# Substitutions in a minibinder against an Acidithiobacillus monooxygenase

A tyrosine on a loop, between a lysine-bearing helix and a strand open to backbone pairing, was the most distinctive residue of this site on the antibiotic biosynthesis monooxygenase from Acidithiobacillus. All structures and binding effects described here were computed, not measured.

Target sequence: MHARGEVTPRVGSNDFYLITTCKITEHDAPNFLTQFVTAREYIRHQPGFIRHHLFENHHPDAAFRFINVAAWQSMKDFVTAFSSPEFKKLIKGGFDYSSQIIVARRATALGSIF

Starting minibinder, 70 residues: MKREFRVQSEDGKEYAAVRGYKDGDKYIVELEEIDPDGNYSYDRYEVDNEDDAWDKVVELRKSLADKFES

Predicted starting complex, target first:
């Protein structure tokens, strides 16, 4: 019998992934990274934040120079953090971005492949 | 400046997007949705300043979080 209680504190079946793509020029990349680090310091301490990875594509023809993949415990936790007055101030005058929420799990059958 | 938030259900049948951007002297907020039956809807809000646009975007994102998380 499976006991009713808290799930494990790490990634579970209901984890949400936020994929954010950013079209940033090479010229703007240092300023983008400075703003990202500042915003990340706030976000990483918010309830429900699990982890993130920021990827930079250095190819000059890249459609998106930066892609961030973040894991959150719930969509509500992410929305709360990204709707806060503190976050508003951190991204004021910042860069364009497109974020997509995915309710997803790591591909378990392919966890050992490449 | 343009910023977008998109969400899709696990089965791919429901979709929503909230977009905020400046268009000349106006700030535009858009809400786009596809419900489980495939019906499309689109709402457009024009506001006078960035703070009002932020407030509308926040309102819509919170509503979507409630809808998509049950």
């Amino acid at each position: 019998m499976h006991a009713r209680g808290e799930v494990t504190p790490r990634v579970g079946s209901n984890d949400f992934y936020l994929i954010t793509t950013c079209k940033i020029t090479e010229h703007d990349a240092p300023n983008f990274l400075t703003q990202f680090v500042t915003a990340r310091e706030y976000i990483r301490h918010q309830p429900g934040f699990i982890r993130h990875h920021l990827f930079e594509n250095h190819h000059p023809d890249a459609a998106f120079r930066f892609i961030n993949v973040a894991a959150w415990q719930s969509m509500k936790d992410f929305v709360t953090a990204f709707s806060s007055p503190e976050f508003k101030k951190l991204i004021k005058g910042g860069f364009d971005y497109s974020s997509q929420i995915i309710v997803a799990r790591r591909a378990t059958a392919l966890g050992s492949i490449f | 400046m343009k910023r977008e938030f998109r969400v899709q259900s696990e089965d791919g049948k429901e979709y929503a997007a909230v977009r905020g951007y400046k268009d000349g002297d106006k700030y535009i907020v858009e809400l786009e949705e596809i419900d489980p039956d495939g019906n499309y809807s689109y709402d457009r809000y024009e506001v006078d300043n960035e703070d009002d646009a932020w407030d509308k975007v926040v309102e819509l994102r919170k509503s979507l979080a409630d809808k998509f998380e049950s």

In the starting model, the binder's first strand paired with target S99 and I101, laying binder R3 against the tyrosine, target Y97. The binder's helix crossed a helical surface running from target M75 to I91. A script chose the substitutions, and each trial applied them to the incumbent, the best design up to that point. Residues belong to the binder unless marked as the target's.

## The helix, the tail and the paired strand

Trial 1 tested W54→F + E69→D, which was predicted to be strongly detrimental to binding. In the helix, W54 had rested against target S83, K88 and I91. In the tail, E69 had formed hydrogen bonds to the backbone of target M75 and K76. Both replacements were smaller and may have fallen short of these partners, but the variant could not be placed reliably on the target, so its contacts remained unknown.

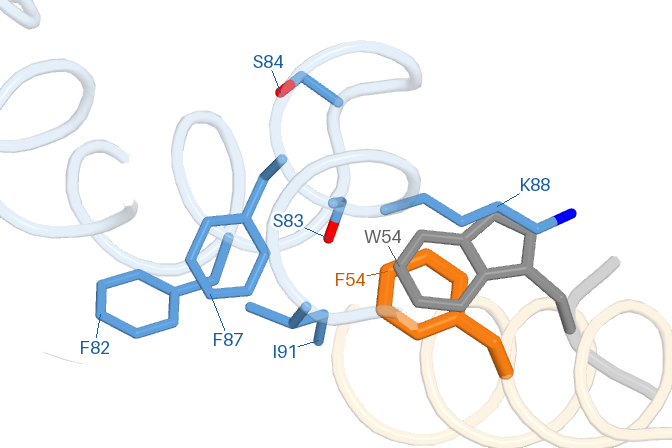
W54→F beside target F82, S83, F87, K88 and I91, with the old side chain in gray, the new one in orange and target residues in blue. Dashes in these pictures mark polar contacts in a single prediction; the text follows the consensus of the predictions, so the two can differ.

The short version for trial 2, R3→V + E4→V: likely much worse binding. R3 had lain against target Y97, while E4 had paired through its backbone with target S99. Valine generally suits strands, but it lacks the reach and charge of either original residue. No dependable arrangement of the complex emerged to show which loss mattered.

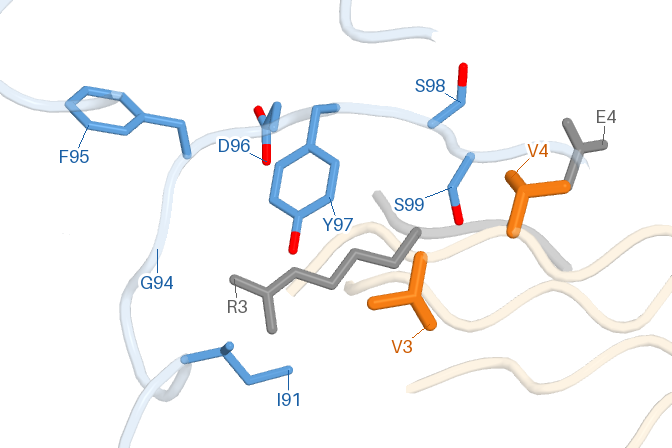
R3→V + E4→V beside target D96, Y97, S98 and S99.

Relative to the incumbent, E4→T + F5→Y in trial 3 greatly weakened the predicted association. Next to the backbone pairing at E4, F5 had occupied a hydrophobic patch made by target M75, F78 and I101. Burying a tyrosine hydroxyl there could be costly. However, the variant's position on the target was uncertain, and shortening residue 4 may have mattered as much.

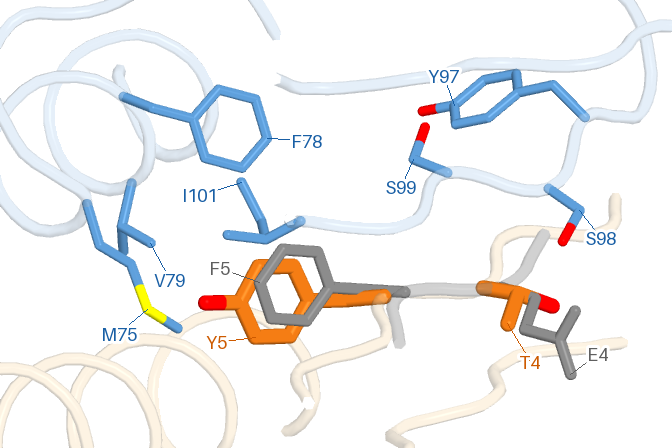
E4→T + F5→Y near target M75, F78, S99 and I101, with the variant laid onto the earlier design's pose.

Trial 4, V58→Y + E69→N, was computed to be highly detrimental to binding. V58 had sat against target S83, where a tyrosine might be too bulky. Asparagine removed the charge and some of the length with which E69 had reached the backbone of target M75 and K76. Again there was no trustworthy model of the complex, and the starting design remained the incumbent.

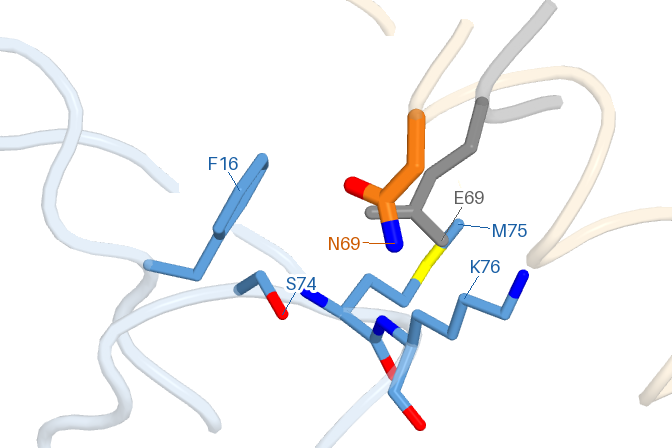
E69→N near target S74, M75 and K76.

## The target's lysines and hydrophobic patch

In short, K2→Y + E50→F in trial 5 meant likely better binding. K2 had only grazed target Y97, whereas Y2 lay against target S98 and paired through its backbone with target S99. In the helix, E50 had lacked a steady partner, but F50 leaned on target K88 and K92, whose long aliphatic stems can accommodate an aromatic ring.

Elsewhere, M1 gained a backbone hydrogen bond to target D96, and D51 a salt bridge with target K92. Both substitutions drew marginal positions into the interface, so neither could be credited alone. The variant became the incumbent.

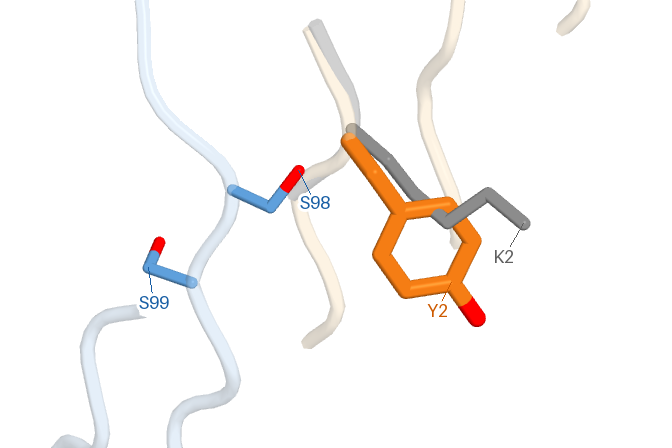
K2→Y beside target S98 and S99, with the old binder laid onto the new pose.

Against that incumbent, F5→L + V58→S in trial 6 strengthened the modelled association. L5 kept the contacts of F5 with target F78, I101 and V103 but no longer reached target M75. S58 stayed against target S83 and added a hydrogen bond to it, which valine's side chain could not provide.

Along the helix, W54 traded its contact with target S83 for a hydrogen bond to the backbone of target F82, and D55 gained a salt bridge with target K88. The smaller side chains may together have let strand and helix settle more comfortably. Both were carried forward, joining Y2 and F50.

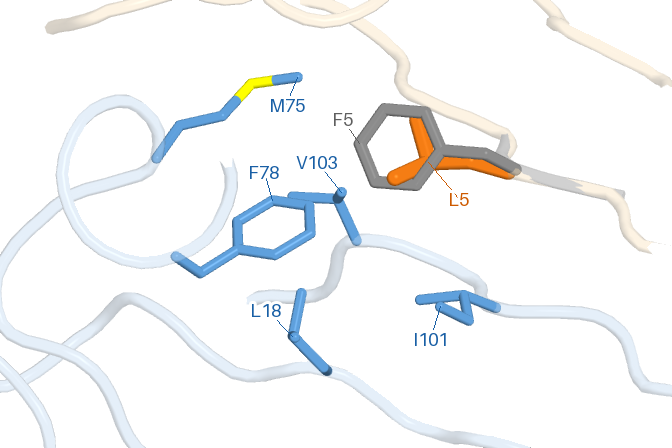
F5→L among target L18, M75, F78, I101 and V103.

## The middle of the helix and the end of the strand

For binding to the target, Q8→T + W54→F in trial 7 was predicted to be about neutral. Q8, on the first strand, had scarcely met target R105, while T8 made a backbone hydrogen bond to it. F54 kept the tryptophan's contacts with target F87, K88 and I91 and added target S83, but without the indole NH it lost the hydrogen bond to target F82. Either both changes were tolerated or their effects cancelled. Neither was kept.

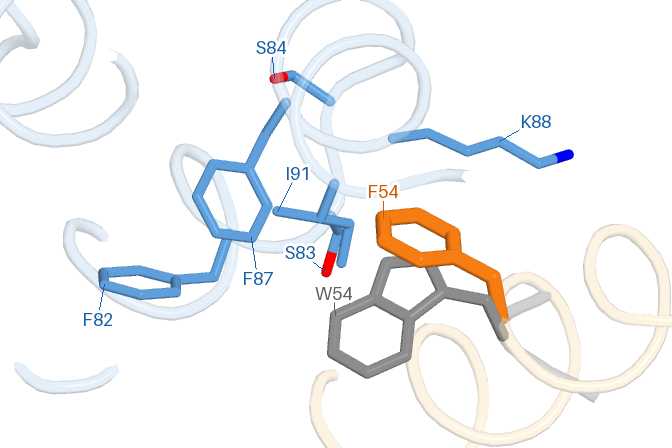
W54→F beside target F82, S83, F87, K88 and I91.

The short version for trial 8, W54→F + R61→L: likely worse binding. F54 made the same exchange of contacts as before, and L61, farther along the helix, touched target V79 just as arginine had. At a distance, M1 left target D96 and R3 lost its hydrogen bond to the backbone of target Y97. The contrast with trial 7 cast suspicion on L61, although the absence of T8 was a second difference.

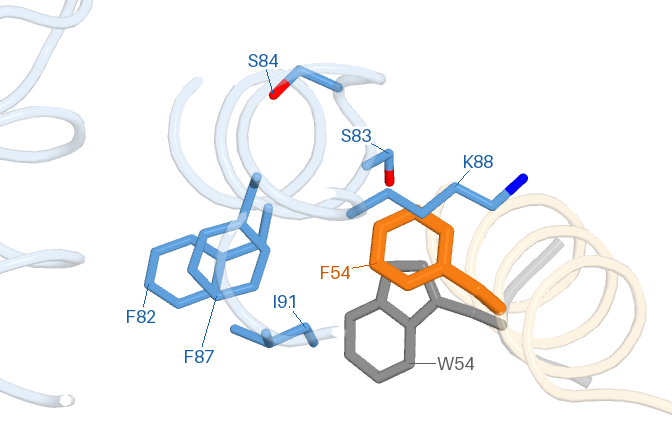
W54→F with target F82, S83, S84, F87, K88 and I91 around it.

Compared with the incumbent, E10→V + R61→L in trial 9 weakened the predicted association. In the loop after the strand, E10 had rested on target R105, and V10 touched target V103 instead. L61 again stayed on target V79. The start of the strand rearranged, with Y2 exchanging its backbone pairing with target S99 for bonds to target D96 and Y97. Removing an acid beside the target's arginine may have hurt, but its effect could not be separated from that of L61.

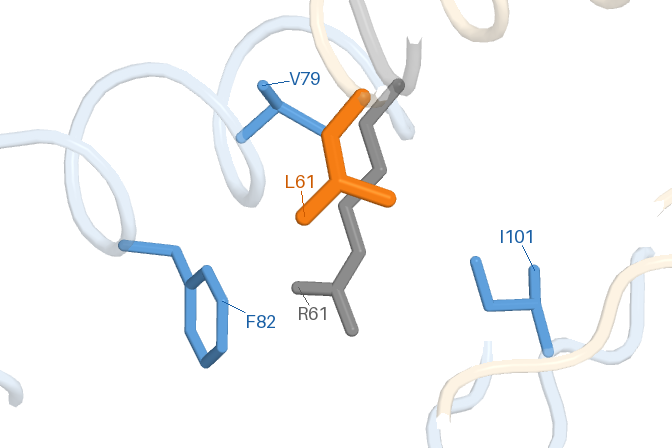
R61→L near target V79, F82 and I101.

## Along the strand and across to the helix

Trial 10, L5→I + K62→I, was modelled as detrimental to binding. Both positions kept their partners: target F78, I101 and V103 for residue 5, and target V79 for residue 62 in the helix. Nearby, W54 touched target F82 but lost its hydrogen bond there, and D51 no longer packed against target K92. Isoleucine branches close to the backbone and may have nudged the fit, though the direct contacts did not explain the result.

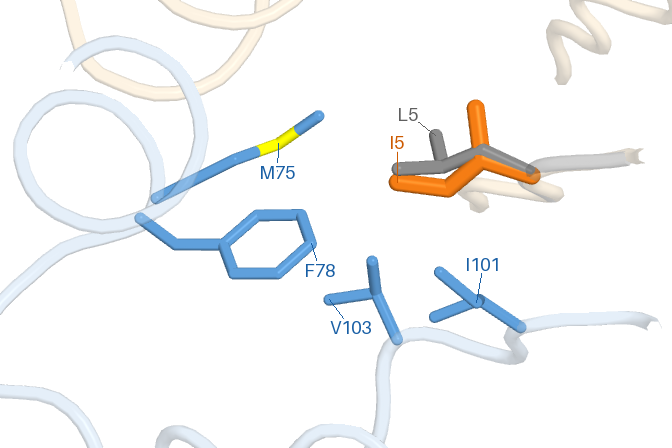
L5→I among target M75, F78, I101 and V103.

In brief, R3→Q + E10→P in trial 11 meant likely no change. R3 had hydrogen-bonded to the backbone of target Y97, whereas Q3 merely brushed target S99. P10 gave up the contact with target R105 and found no steady replacement, and D66 lost its salt bridge with target K76. With only a contact between R6 and target Q100 gained in return, these outlying interactions appeared dispensable in this combination. The incumbent stayed.

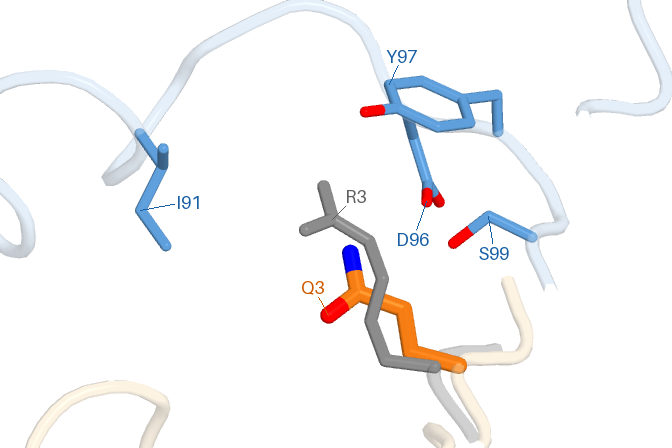
R3→Q near target I91, D96, Y97 and S99.

Relative to the incumbent, E4→L + S58→V in trial 12 sharply weakened the computed association. E4 had paired with the backbone of target S99 and I101 and also hydrogen-bonded to target Q100, but L4 held no consistent contact. V58 still touched target S83, without the hydrogen bond. The binder shifted, taking L5 off target F78 and I101 and bringing Y27 and F50 against target F95. The two polar residues may have helped to fix its alignment.

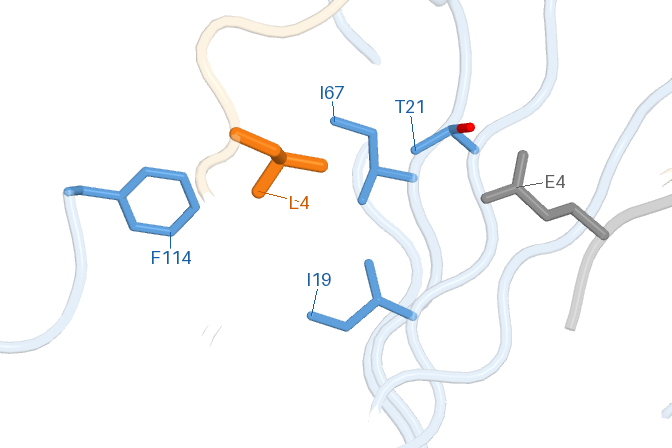
E4→L with target I19, T21, I67 and F114, the old binder laid onto the new pose.

For binding, R3→L + E10→F in trial 13 was predicted to be detrimental. L3 lost the hydrogen bond to target Y97 and only skimmed target S99, while F10 stayed against target R105. M1 also left target D96, and S58 lost its hydrogen bond to target S83. Since trial 11 had tolerated the removal of both R3 and E10, the cost more plausibly came from these particular hydrophobic replacements or their indirect effects.

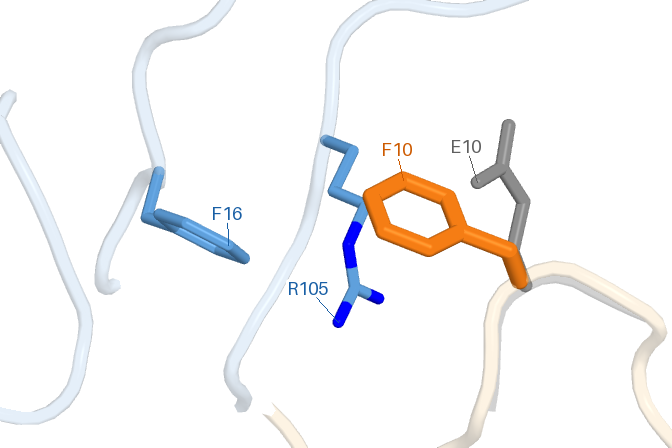
E10→F near target F16 and R105.

## The helix face opposite target S83, K88 and K92

The short version for trial 14, L5→F + S58→T: likely far worse binding. F5 regained target M75 while keeping the rest of the hydrophobic patch. T58 touched target S83 but, despite its hydroxyl, made no hydrogen bond to it. W54 also lost its bond to target F82, and F50 its contact with target I91. Added bulk at either position may have undone the seating reached in trial 6.

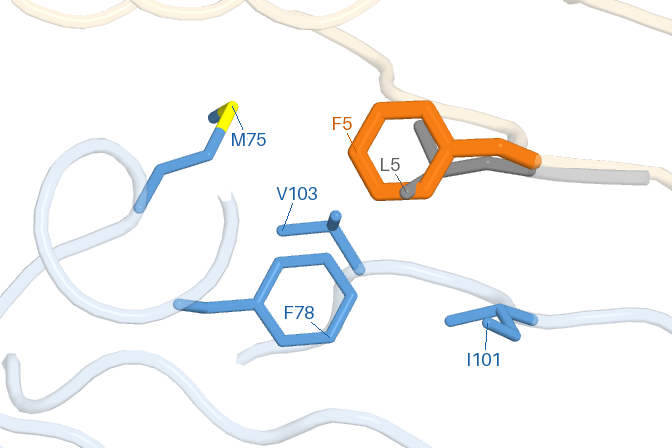
L5→F among target M75, F78, I101 and V103.

Against the incumbent, D51→K + S58→D in trial 15 greatly weakened the predicted association. D51 had formed salt bridges with target K88 and K92, so a lysine there would be expected to meet repulsion. Aspartate put a charge where neutral S58 had bonded to target S83. Either change could have been disruptive, but the variant found no reliable placement in which to check.

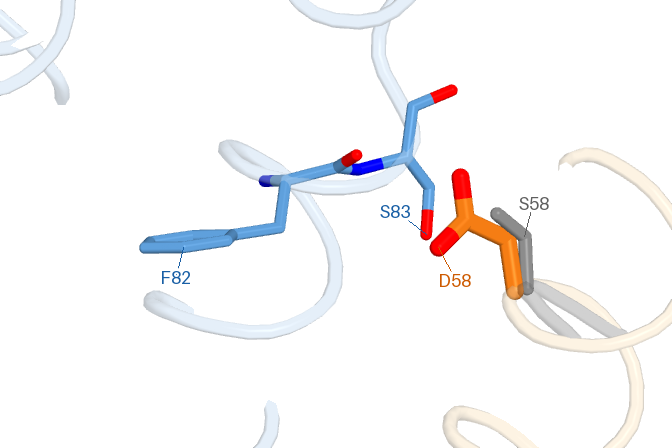
S58→D beside target F82 and S83, with the variant laid onto the earlier design's pose.

Trial 16, D51→Y + R61→L, was computed to be severely detrimental to binding. Y51 still lay against target K88 and K92 and hydrogen-bonded to the backbone of the latter, but the salt bridges were gone. L61 touched target F82 as well as V79. The binder moved, separating F50 from target K92 and breaking the bond from R3 to target Y97. The lost charge was a plausible cause, although L61 had also appeared in two earlier setbacks.

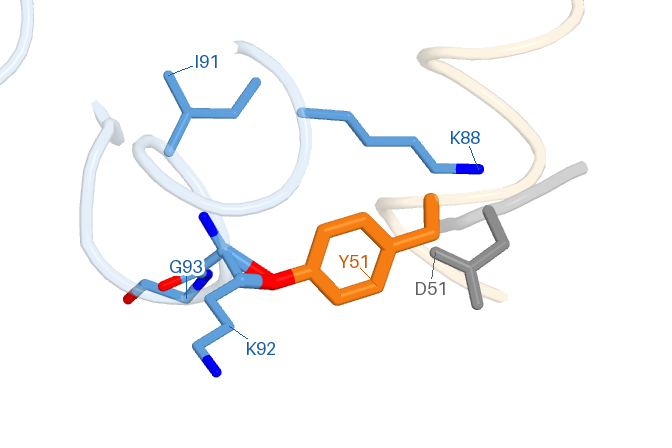
D51→Y near target K88, I91, K92 and G93.

Put briefly, R3→F + S58→A in trial 17 meant likely much worse binding. F3 rested against target Y97 in place of arginine's hydrogen bond, and A58 touched target S83 with no hydroxyl to offer. E4 also lost its hydrogen bond to target Q100, and V7 its contact with target V103. This suggested that small size alone was insufficient at position 58, though F3 may have shared the blame.

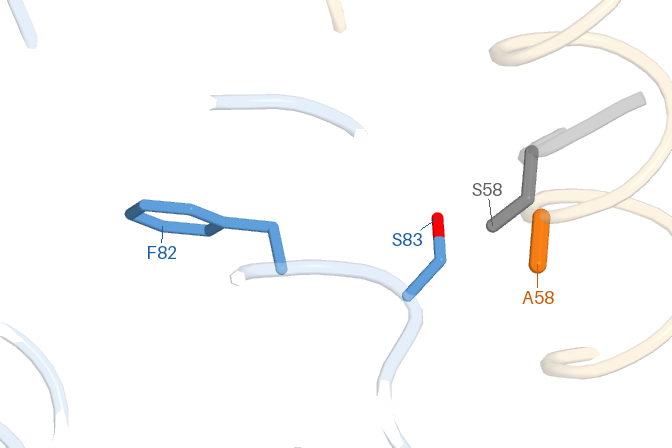
S58→A beside target F82 and S83.

## The whole interface

The best design overall came from trial 6 and carried K2→Y + F5→L + E50→F + V58→S. Its predicted binding was far better than that of the starting design, and its interface was modelled with confidence.

Final sequence: MYRELRVQSEDGKEYAAVRGYKDGDKYIVELEEIDPDGNYSYDRYEVDNFDDAWDKVSELRKSLADKFES

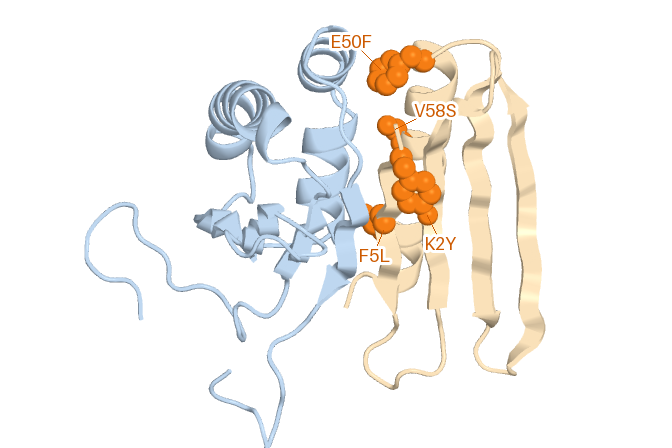
The final complex, with the target in pale blue, the binder in pale orange and the side chains that differ from the start as orange spheres.

The predictions favored a binder strand that paired with target S99, I101 and V103 through positions 2, 4 and 6. The preferred strand had tyrosine at 2 against target S98, glutamate at 4 reaching target Q100, and leucine at 5 on the hydrophobic patch around target F78. On the helix, they favored an aromatic ring at 50 and acids at 51 and 55 facing target K88 and K92. Position 54 suited tryptophan, with phenylalanine tolerated in one pairing, and position 58 suited a small serine hydrogen-bonded to target S83.

Because substitutions always came in pairs, these preferences remained inferences. The predictions went against designs that removed the acid at 4 or 51, shortened E69, put leucine at 61, or exchanged L5 for an aromatic or beta-branched residue. Positions 3 and 10 accepted glutamine and proline together, but not leucine and phenylalanine. The most consistent warning concerned S58: every variant that replaced it was predicted to bind far worse.